A binder for this site on the DUF7660 domain-containing protein of Polycladospora coralii faced two kinds of chemistry. A cluster of acidic side chains, costly to bury without partners, lay beside a largely helical patch of aromatic and aliphatic residues that included a lysine. The starting binder was a 119-residue nanobody, numbered here sequentially along its chain. All structures and effects below were computed, with each outcome resting on a predicted interface and none on a measurement.

Target sequence: MKLQEMVTSIQTKADFVAFVEALEDHLETDPKAWKHTSLDDYIEAIGDWVEDMEDTLPQEPTWQIVAKMLLAASQYE

Starting nanobody: EVQLLESGGGLVQPGGSLRLSCAASGRTISDLSMAWFRQAPGKERELVSEIKRRGRIKYADSVKGRFTISRDNSKNTLYLQMNSLKPEDTAVYYCNARAAEEFGSTRYWGQGTLVTVSS

Predicted complex (target, then binder):
């Protein structure tokens, strides 16, 4: 299952943990697909993406939104 | 869709100053992260400065204290004031806008403006 499809299926904390494990595996097996592999750059991308998405994201986070943030940040250059 | 048009490049002596402009259309620049990149011959394009959507600013170490990024939302224009120019600053300078997508980003680029720093 593609990472994006996993994100859209997240409803519970357990779903989120399973997603994060898949995200870690993806970084280990295909690091070149990630736009950021340094921790500094990845963390910055998280904040930038959330800020730039603004009203598209709801005021209150959900496990699905947090997962979306983590995946989007890997590509937010 | 965002269209970006740079201007203000030229030939300048070391120690001189130059102001680059980037006129944006299609979207309001206050809704975007805006940046200047540069590319010297034979080198990779590098970030010079960025102004994030809420106004937070970053500079590459090589230009800190010499360059100032700013924007004028009423004119929908991004600026780069370049002071104390060095030959190493010679490059094509590109305006860039970044828009967030659900799982990533889209970047829009101008055509570039050449800055040459030489005696």
């Amino acid at each position: 299952m593609k990472l994006q499809e996993m994100v859209t299926s997240i409803q519970t904390k357990a779903d989120f943990v399973a997603f994060v494990e898949a995200l870690e595996d993806h970084l280990e097996t295909d690091p070149k697909a990630w736009k950021h592999t340094s921790l500094d750059d990845y963390i910055e991308a998280i904040g930038d993406w959330v800020e730039d998405m603004e009203d598209t994201l709801p005021q209150e986070p959900t496990w699905q939104i947090v997962a979306k943030m983590l995946l989007a940040a890997s590509q937010y250059e | 869709e965002v269209q970006l048009l740079e201007s203000g490049g030229g030939l300048v002596q070391p120690g001189g100053s130059l102001r680059l402009s980037c006129a944006a259309s299609g979207r309001t620049i206050s809704d975007l992260s805006m940046a200047w990149f540069r590319q010297a011959p034979g080198k990779e394009r590098e970030l010079v400065s960025e102004i994030k959507r809420r106004g937070r600013i970053k500079y590459a170490d090589s230009v800190k204290g010499r360059f100032t990024i700013s924007r004028d939302n009423s004119k929908n224009t991004l600026y780069l004031q370049m002071n104390s120019l060095k030959p190493e600053d010679t490059a094509v300078y590109y305006c860039n806008a970044r828009a967030a997508e659900e799982f990533g980003s889209t970047r829009y680029w101008g055509q570039g403006t050449l800055v040459t720093v030489s005696s």

In the starting model, the binder's CDR2 loop presented Lys52, Arg53, Arg54 and Lys58 to the target's Glu44, Asp48, Glu51 and Glu54. CDR3 reached the target's Trp49, Met53, Lys68, Leu71 and Tyr76, while CDR1 contributed a hydrogen bond. Each candidate was made from the reference, the best design up to that point, and compared with it. Substitutions always refer to the binder.

The first candidate changed alanine 100 to leucine in CDR3, and the modelled interaction became much weaker. The alanine had nestled against the target's Asp52, Met53 and Tyr76, whereas the leucine version could not be placed reliably. A space suited to a methyl group probably had no room for a branched side chain.

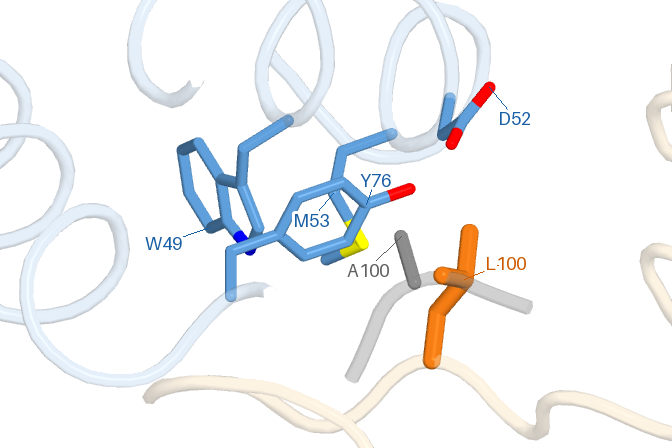
Alanine 100 to leucine near the target's Trp49, Asp52, Met53 and Tyr76, with the old side chain gray, the new one orange and target residues blue. Dashes in these pictures mark polar contacts in a single prediction; the text goes by what most predictions agree on, which may be fewer bonds.

Arginine 53 to tryptophan in CDR2, with phenylalanine 103 to alanine in CDR3, ranked far lower. The arginine had formed a salt bridge with the target's Glu54 and a hydrogen bond to its Asp52 backbone. The phenylalanine had covered the target's Gln4, Lys68 and Leu71. Losing either the charge or the ring could explain why no dependable pose emerged.

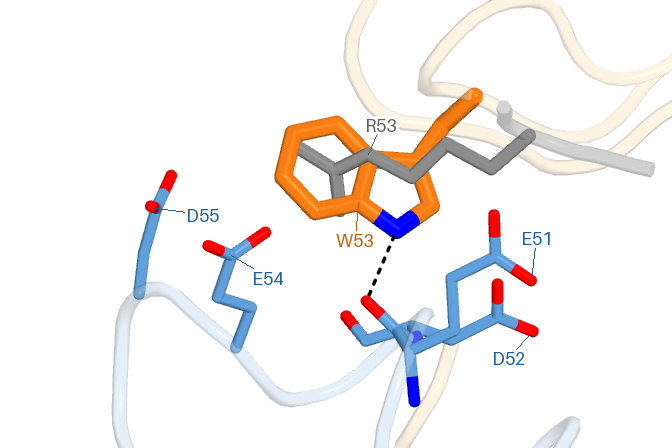
Arginine 53 to tryptophan beside the target's Glu51, Asp52 and Glu54.

Phenylalanine 103 to leucine and arginine 107 to tyrosine, both in CDR3, brought a large predicted loss. Arg107 had donated a hydrogen bond to the backbone of the target's terminal Glu77. The candidate's position on the target was uncertain, so the damage could not be traced to either substitution.

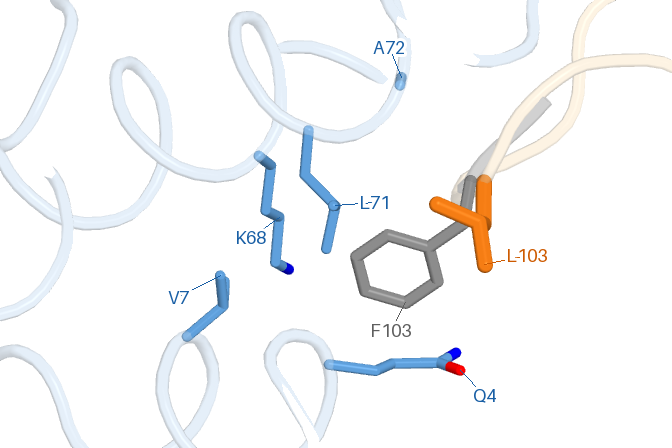
Phenylalanine 103 to leucine among the target's Gln4, Val7, Lys68 and Leu71.

With phenylalanine 103 to tyrosine and arginine 107 to glutamate, the modelled interaction weakened. Tyrosine kept the ring's packing partners, but glutamate put a negative charge near the target's Glu77. The binder's Lys52 also lost its salt bridge to the target's Glu44. Repulsion was a plausible cause, although the tyrosine's share remained unknown.

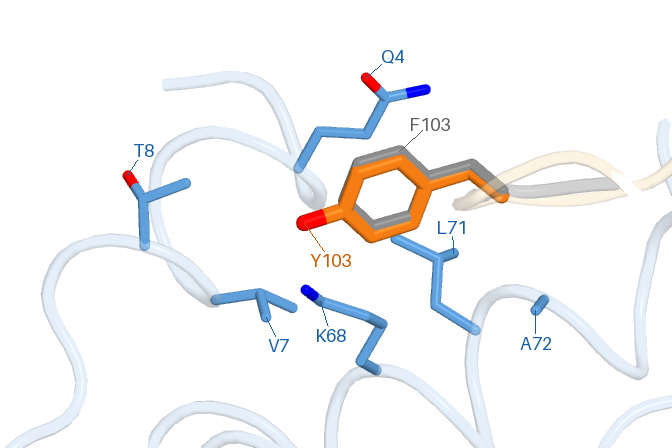
Phenylalanine 103 to tyrosine near the target's Gln4, Thr8, Lys68 and Leu71.

Phenylalanine 103 to leucine on its own ranked lower. Leucine still touched the target's Gln4 and Leu71 but no longer packed against Lys68, suggesting that the broad ring was better at covering that lysine's hydrocarbon stem. The loss was smaller than when Tyr107 accompanied it, so the tyrosine had probably added to the earlier damage.

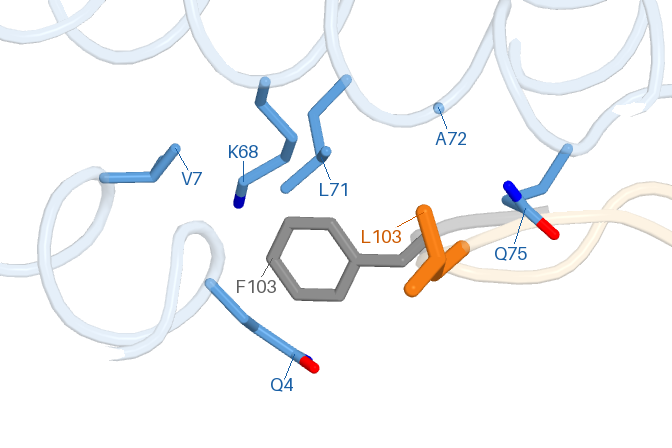
Phenylalanine 103 to leucine with the target's Gln4, Lys68, Leu71 and Gln75.

A single substitution, arginine 107 to glutamine, gave a predicted loss. The shorter, neutral side chain only grazed the target's Glu77. The binder's Arg98 picked up a hydrogen bond to that residue's backbone but gave up its salt bridge to the target's Asp48. Length and positive charge both seemed useful at position 107.

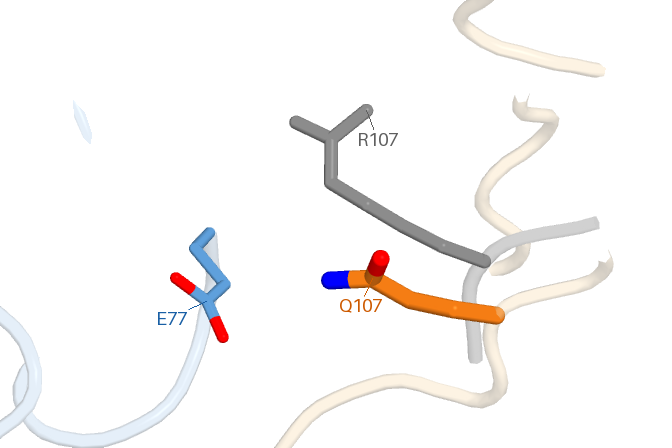
Arginine 107 to glutamine next to the target's Glu77.

Combining glycine 104 to arginine in CDR3 with arginine 107 to glutamine made the modelled interaction far weaker. Gly104 had lain close to the target's Trp49, Ala72, Gln75 and Tyr76, and the candidate had no trustworthy pose. Because Gln107 alone had cost less, the new arginine probably crowded the site or distorted the loop.

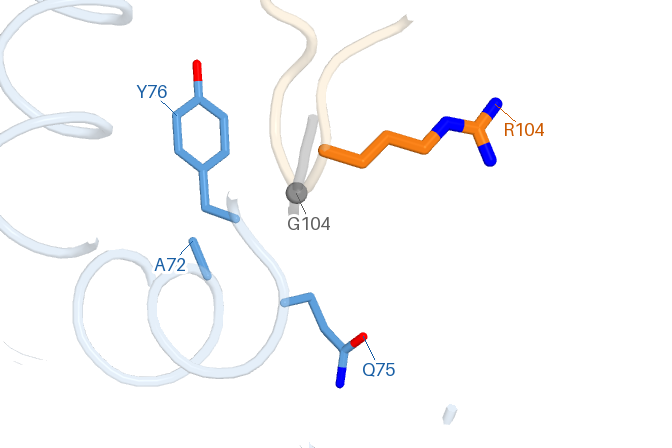
Glycine 104 to arginine near the target's Ala72, Gln75 and Tyr76.

Arginine 54 to lysine in CDR2, paired with phenylalanine 103 to leucine, ranked below the reference. Lysine traded a salt bridge with the target's Glu51 for one with Glu54, and the backbone hydrogen bond to Glu51 disappeared. Leu103 again missed the target's Lys68. The leucine alone had already ranked lower, so little could be concluded about the lysine.

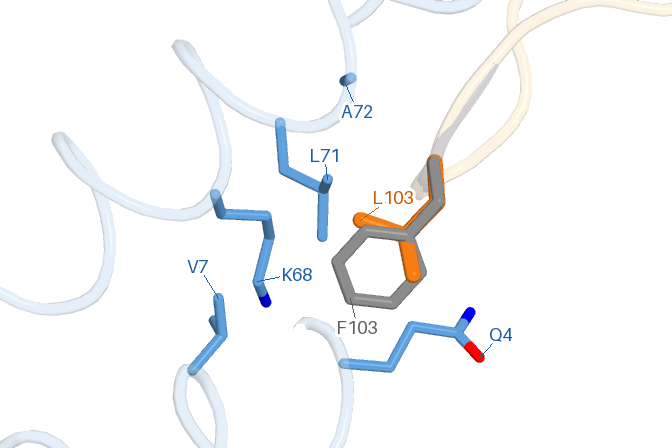
Phenylalanine 103 to leucine facing the target's Gln4, Lys68, Leu71 and Ala72.

A large predicted loss followed glycine 104 to proline and serine 105 to arginine in CDR3. The serine had rested against the target's Tyr76, and the altered loop found no convincing placement. Proline restricts the backbone and arginine adds bulk, either of which might have disrupted so close an approach.

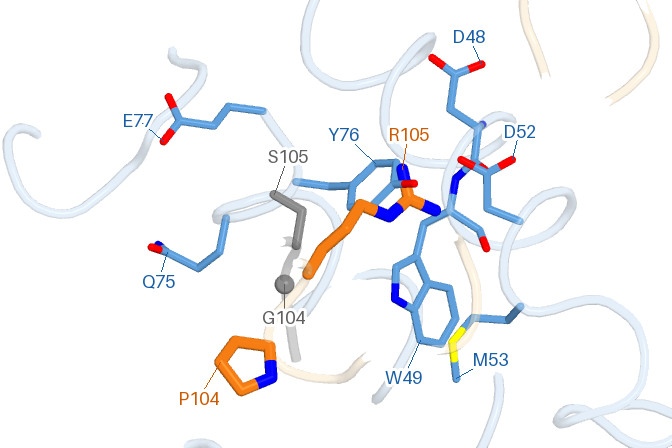
Glycine 104 to proline and serine 105 to arginine, laid onto the reference pose near the target's Trp49, Gln75 and Tyr76.

The candidate carrying arginine 53 to asparagine and phenylalanine 103 to arginine ranked much lower. Its pose was too uncertain to read contacts from. In principle, asparagine could not replace the salt bridge to the target's Glu54, while arginine brought positive charge toward the target's Lys68. Their effects were not separated.

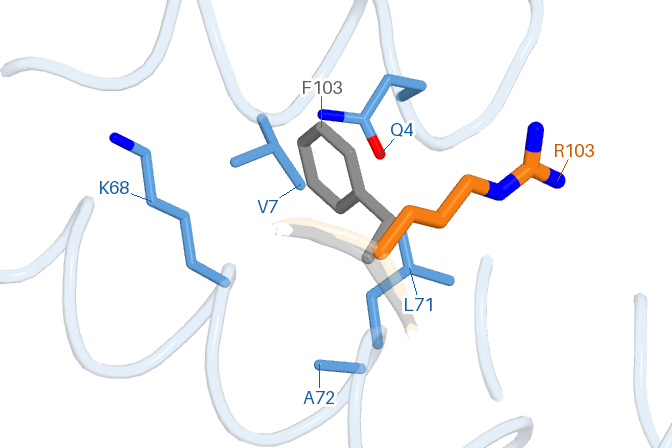
Phenylalanine 103 to arginine near the target's Val7, Lys68 and Leu71.

Serine 33 to phenylalanine in CDR1, with arginine 54 to valine, weakened the modelled interaction. Phenylalanine lost the serine's hydrogen bond to the target's Asp52 and made little contact in return. Valine kept packing against the target's Glu51, without the salt bridge or backbone hydrogen bond. Both put nonpolar groups by carboxylates, a possible reason for the decline.

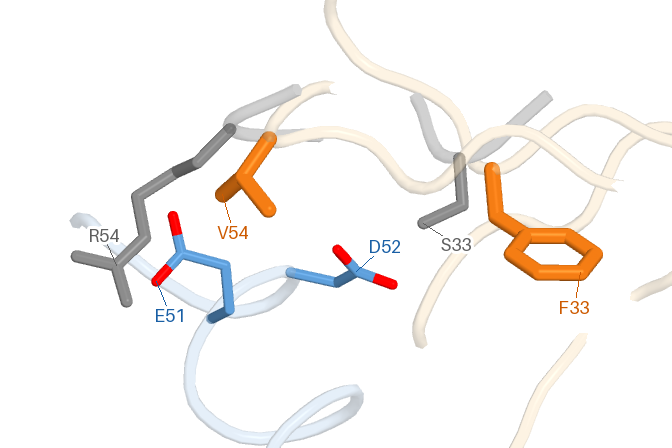
Serine 33 to phenylalanine and arginine 54 to valine beside the target's Glu51 and Asp52.

Arginine 54 to glycine and serine 105 to glycine gave a predicted gain, and both entered the reference. Gly54 kept only the backbone hydrogen bond to the target's Glu51, and Gly105 just brushed its Gln75 and Tyr76. Elsewhere, the binder's Arg56 formed a salt bridge with the target's Asp48, and the Gly104 backbone bonded to the target's Trp49. Trimming the side chains may have let the loops settle, though neither substitution was tested alone.

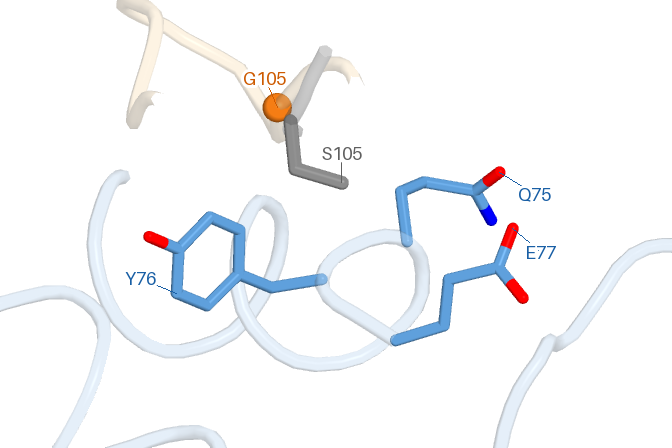
Serine 105 to glycine by the target's Gln75, Tyr76 and Glu77.

Leucine 32 to glycine in CDR1 ranked higher and was carried forward. Leucine had made no persistent contact, and glycine only skimmed the target's Asp52. The binder's Arg53 gained packing against the target's Glu51, but its Ser33, Arg53 and Arg98 each lost a polar interaction with Asp52. These contacts did not explain the gain, which may have reflected greater freedom in the loop.

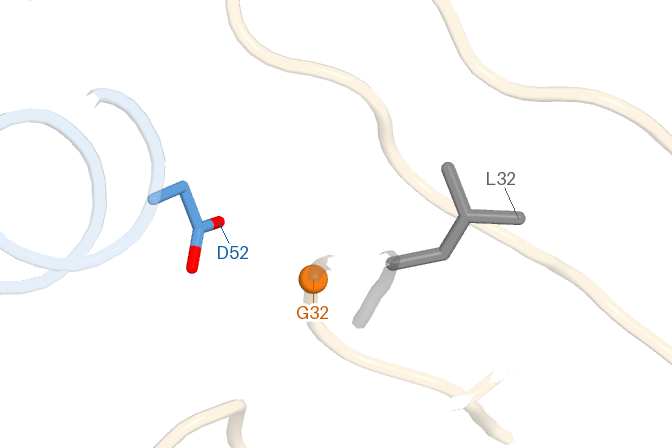
Leucine 32 to glycine near the target's Asp52.

Alanine 100 to leucine, now with glutamate 102 to threonine in CDR3, left the modelled interaction much weaker. Threonine removed the charge that had paired with the target's Lys68, and no reliable pose was found. Leu100 alone had been similarly damaging in the starting design, so this did not establish the glutamate's value.

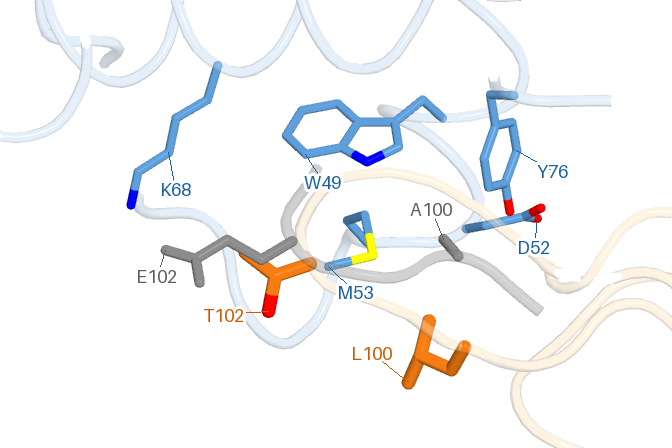
Alanine 100 to leucine and glutamate 102 to threonine with the target's Asp52, Met53, Lys68 and Tyr76.

Serine 30 to histidine and aspartate 31 to leucine in CDR1 strengthened the modelled interaction, making this candidate the reference. Where serine had made no lasting contact, histidine packed against the target's Met53 and Thr56 and hydrogen-bonded to the Met53 backbone and to Thr56. Leu31 made no regular contact, but replaced an acid near the target's Asp52. The binder's Arg56 also gained a salt bridge to the target's Glu51. Added contact and reduced repulsion could both have contributed.

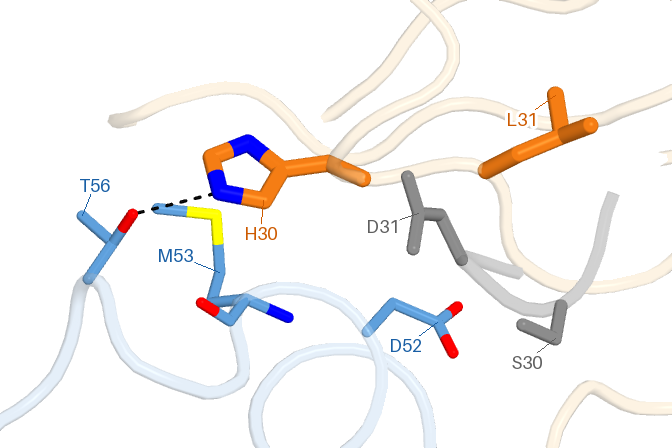
Serine 30 to histidine and aspartate 31 to leucine near the target's Asp52, Met53 and Thr56, with the old binder laid onto the new pose.

Alanine 100 to glutamate together with glycine 105 to valine produced a large predicted loss. The model could not settle on a pose. Glutamate would have brought bulk and like charge toward the target's Asp52, while valine would have added a branched group beside its Gln75 and Tyr76. Either might have been responsible.

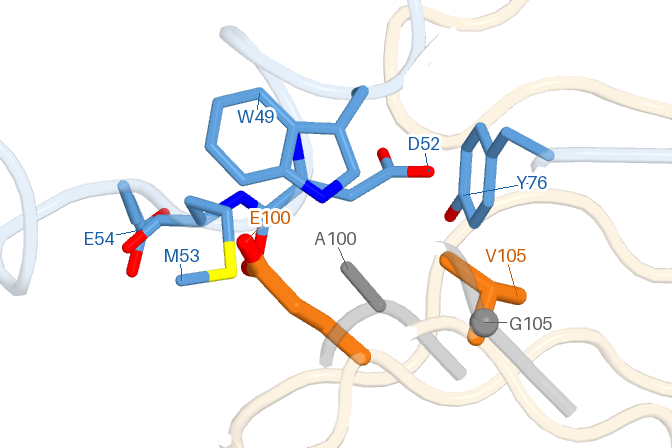
Alanine 100 to glutamate and glycine 105 to valine, laid onto the reference pose near the target's Asp52, Met53 and Tyr76.

Glycine 32 to tyrosine ranked lower. The ring found no stable partner, and the binder's His30 lost its packing on the target's Met53 and Thr56, along with the hydrogen bond to Thr56. The three polar interactions with the target's Asp52 returned, yet did not compensate. As with leucine, a bulky residue here apparently held CDR1 in a less favorable arrangement.

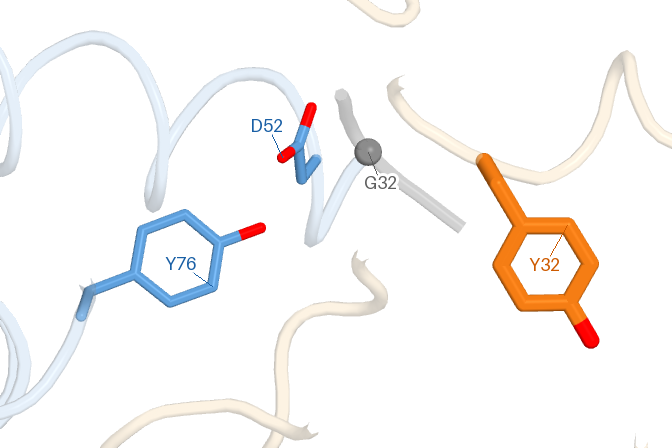
Glycine 32 to tyrosine near the target's Asp52 and Tyr76.

With histidine 30 to isoleucine and phenylalanine 103 to isoleucine, the modelled interaction became far weaker. Isoleucine could not reproduce the histidine's hydrogen bonds, and lacked the flat face that Phe103 had laid against the target's Gln4, Val7, Lys68 and Leu71. The resulting pose was unreliable, and the two effects could not be disentangled.

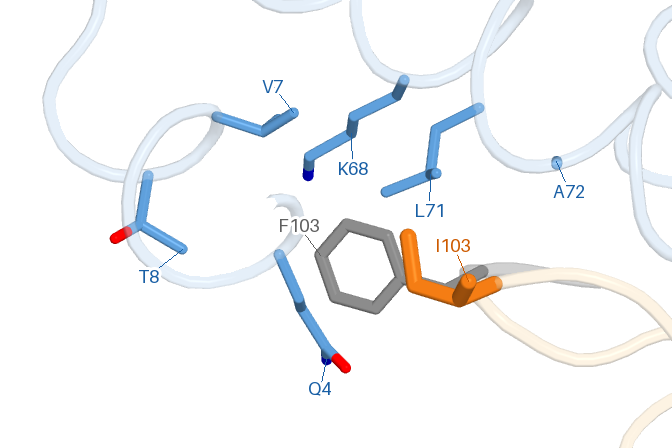
Phenylalanine 103 to isoleucine among the target's Gln4, Val7, Lys68 and Leu71.

Arginine 98 to proline in CDR3 resulted in a predicted loss. Arginine had linked the target's Asp48, through a salt bridge, with the backbone of its Tyr76 and Glu77, through hydrogen bonds. Proline retained only packing against Tyr76. Losing that polar network was the likely cause, perhaps compounded by a stiffer backbone.

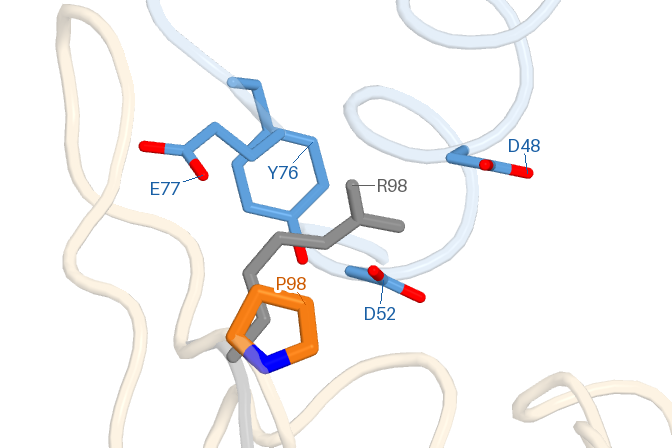
Arginine 98 to proline with the target's Asp48, Asp52, Tyr76 and Glu77.

The best design overall was therefore the reference carrying His30, Leu31, Gly32, Gly54 and Gly105. It ranked far higher than the starting nanobody, and its interface was predicted with confidence.

Final nanobody: EVQLLESGGGLVQPGGSLRLSCAASGRTIHLGSMAWFRQAPGKERELVSEIKRGGRIKYADSVKGRFTISRDNSKNTLYLQMNSLKPEDTAVYYCNARAAEEFGGTRYWGQGTLVTVSS

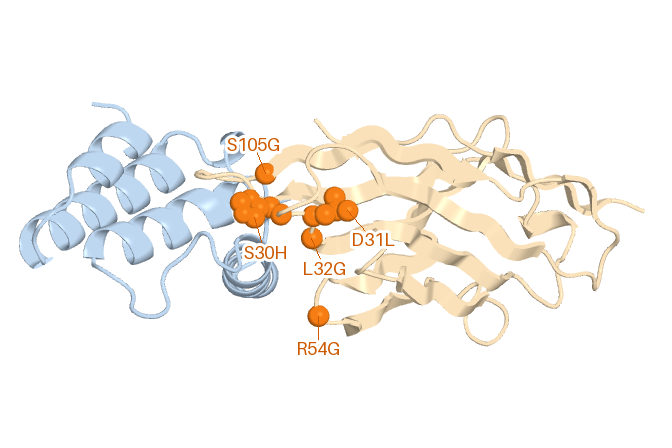
The whole final complex, with the target pale blue, the binder pale orange and side chains that differ from the start as orange spheres.

The predictions favored long, positive side chains facing the target's acids. The binder's Lys52, Arg53, Arg56 and Arg98 together paired with the target's Glu44, Asp48, Glu51 and Glu54, while Arg98 and Arg107 held the backbone at the target's C-terminus. Single substitutions supported keeping those last two arginines, whereas the charge at position 54 proved dispensable alongside Gly105.

On the less polar patch, the models preferred a phenylalanine at binder position 103, with Glu102 beside the target's Lys68 and the backbone of Glu101 and Gly104 bonded to its Trp49. They also favored the design with a hydrogen-bonding ring at position 30, reaching the target's Met53 and Thr56. Small residues suited the remaining positions: alanine at 100, glycine at 32 and, on evidence from paired substitutions, glycine at 54, 104 and 105. The changes to avoid, as far as these predictions went, were added bulk at those positions, loss of the ring at 103, and new negative charge facing the target's carboxylates.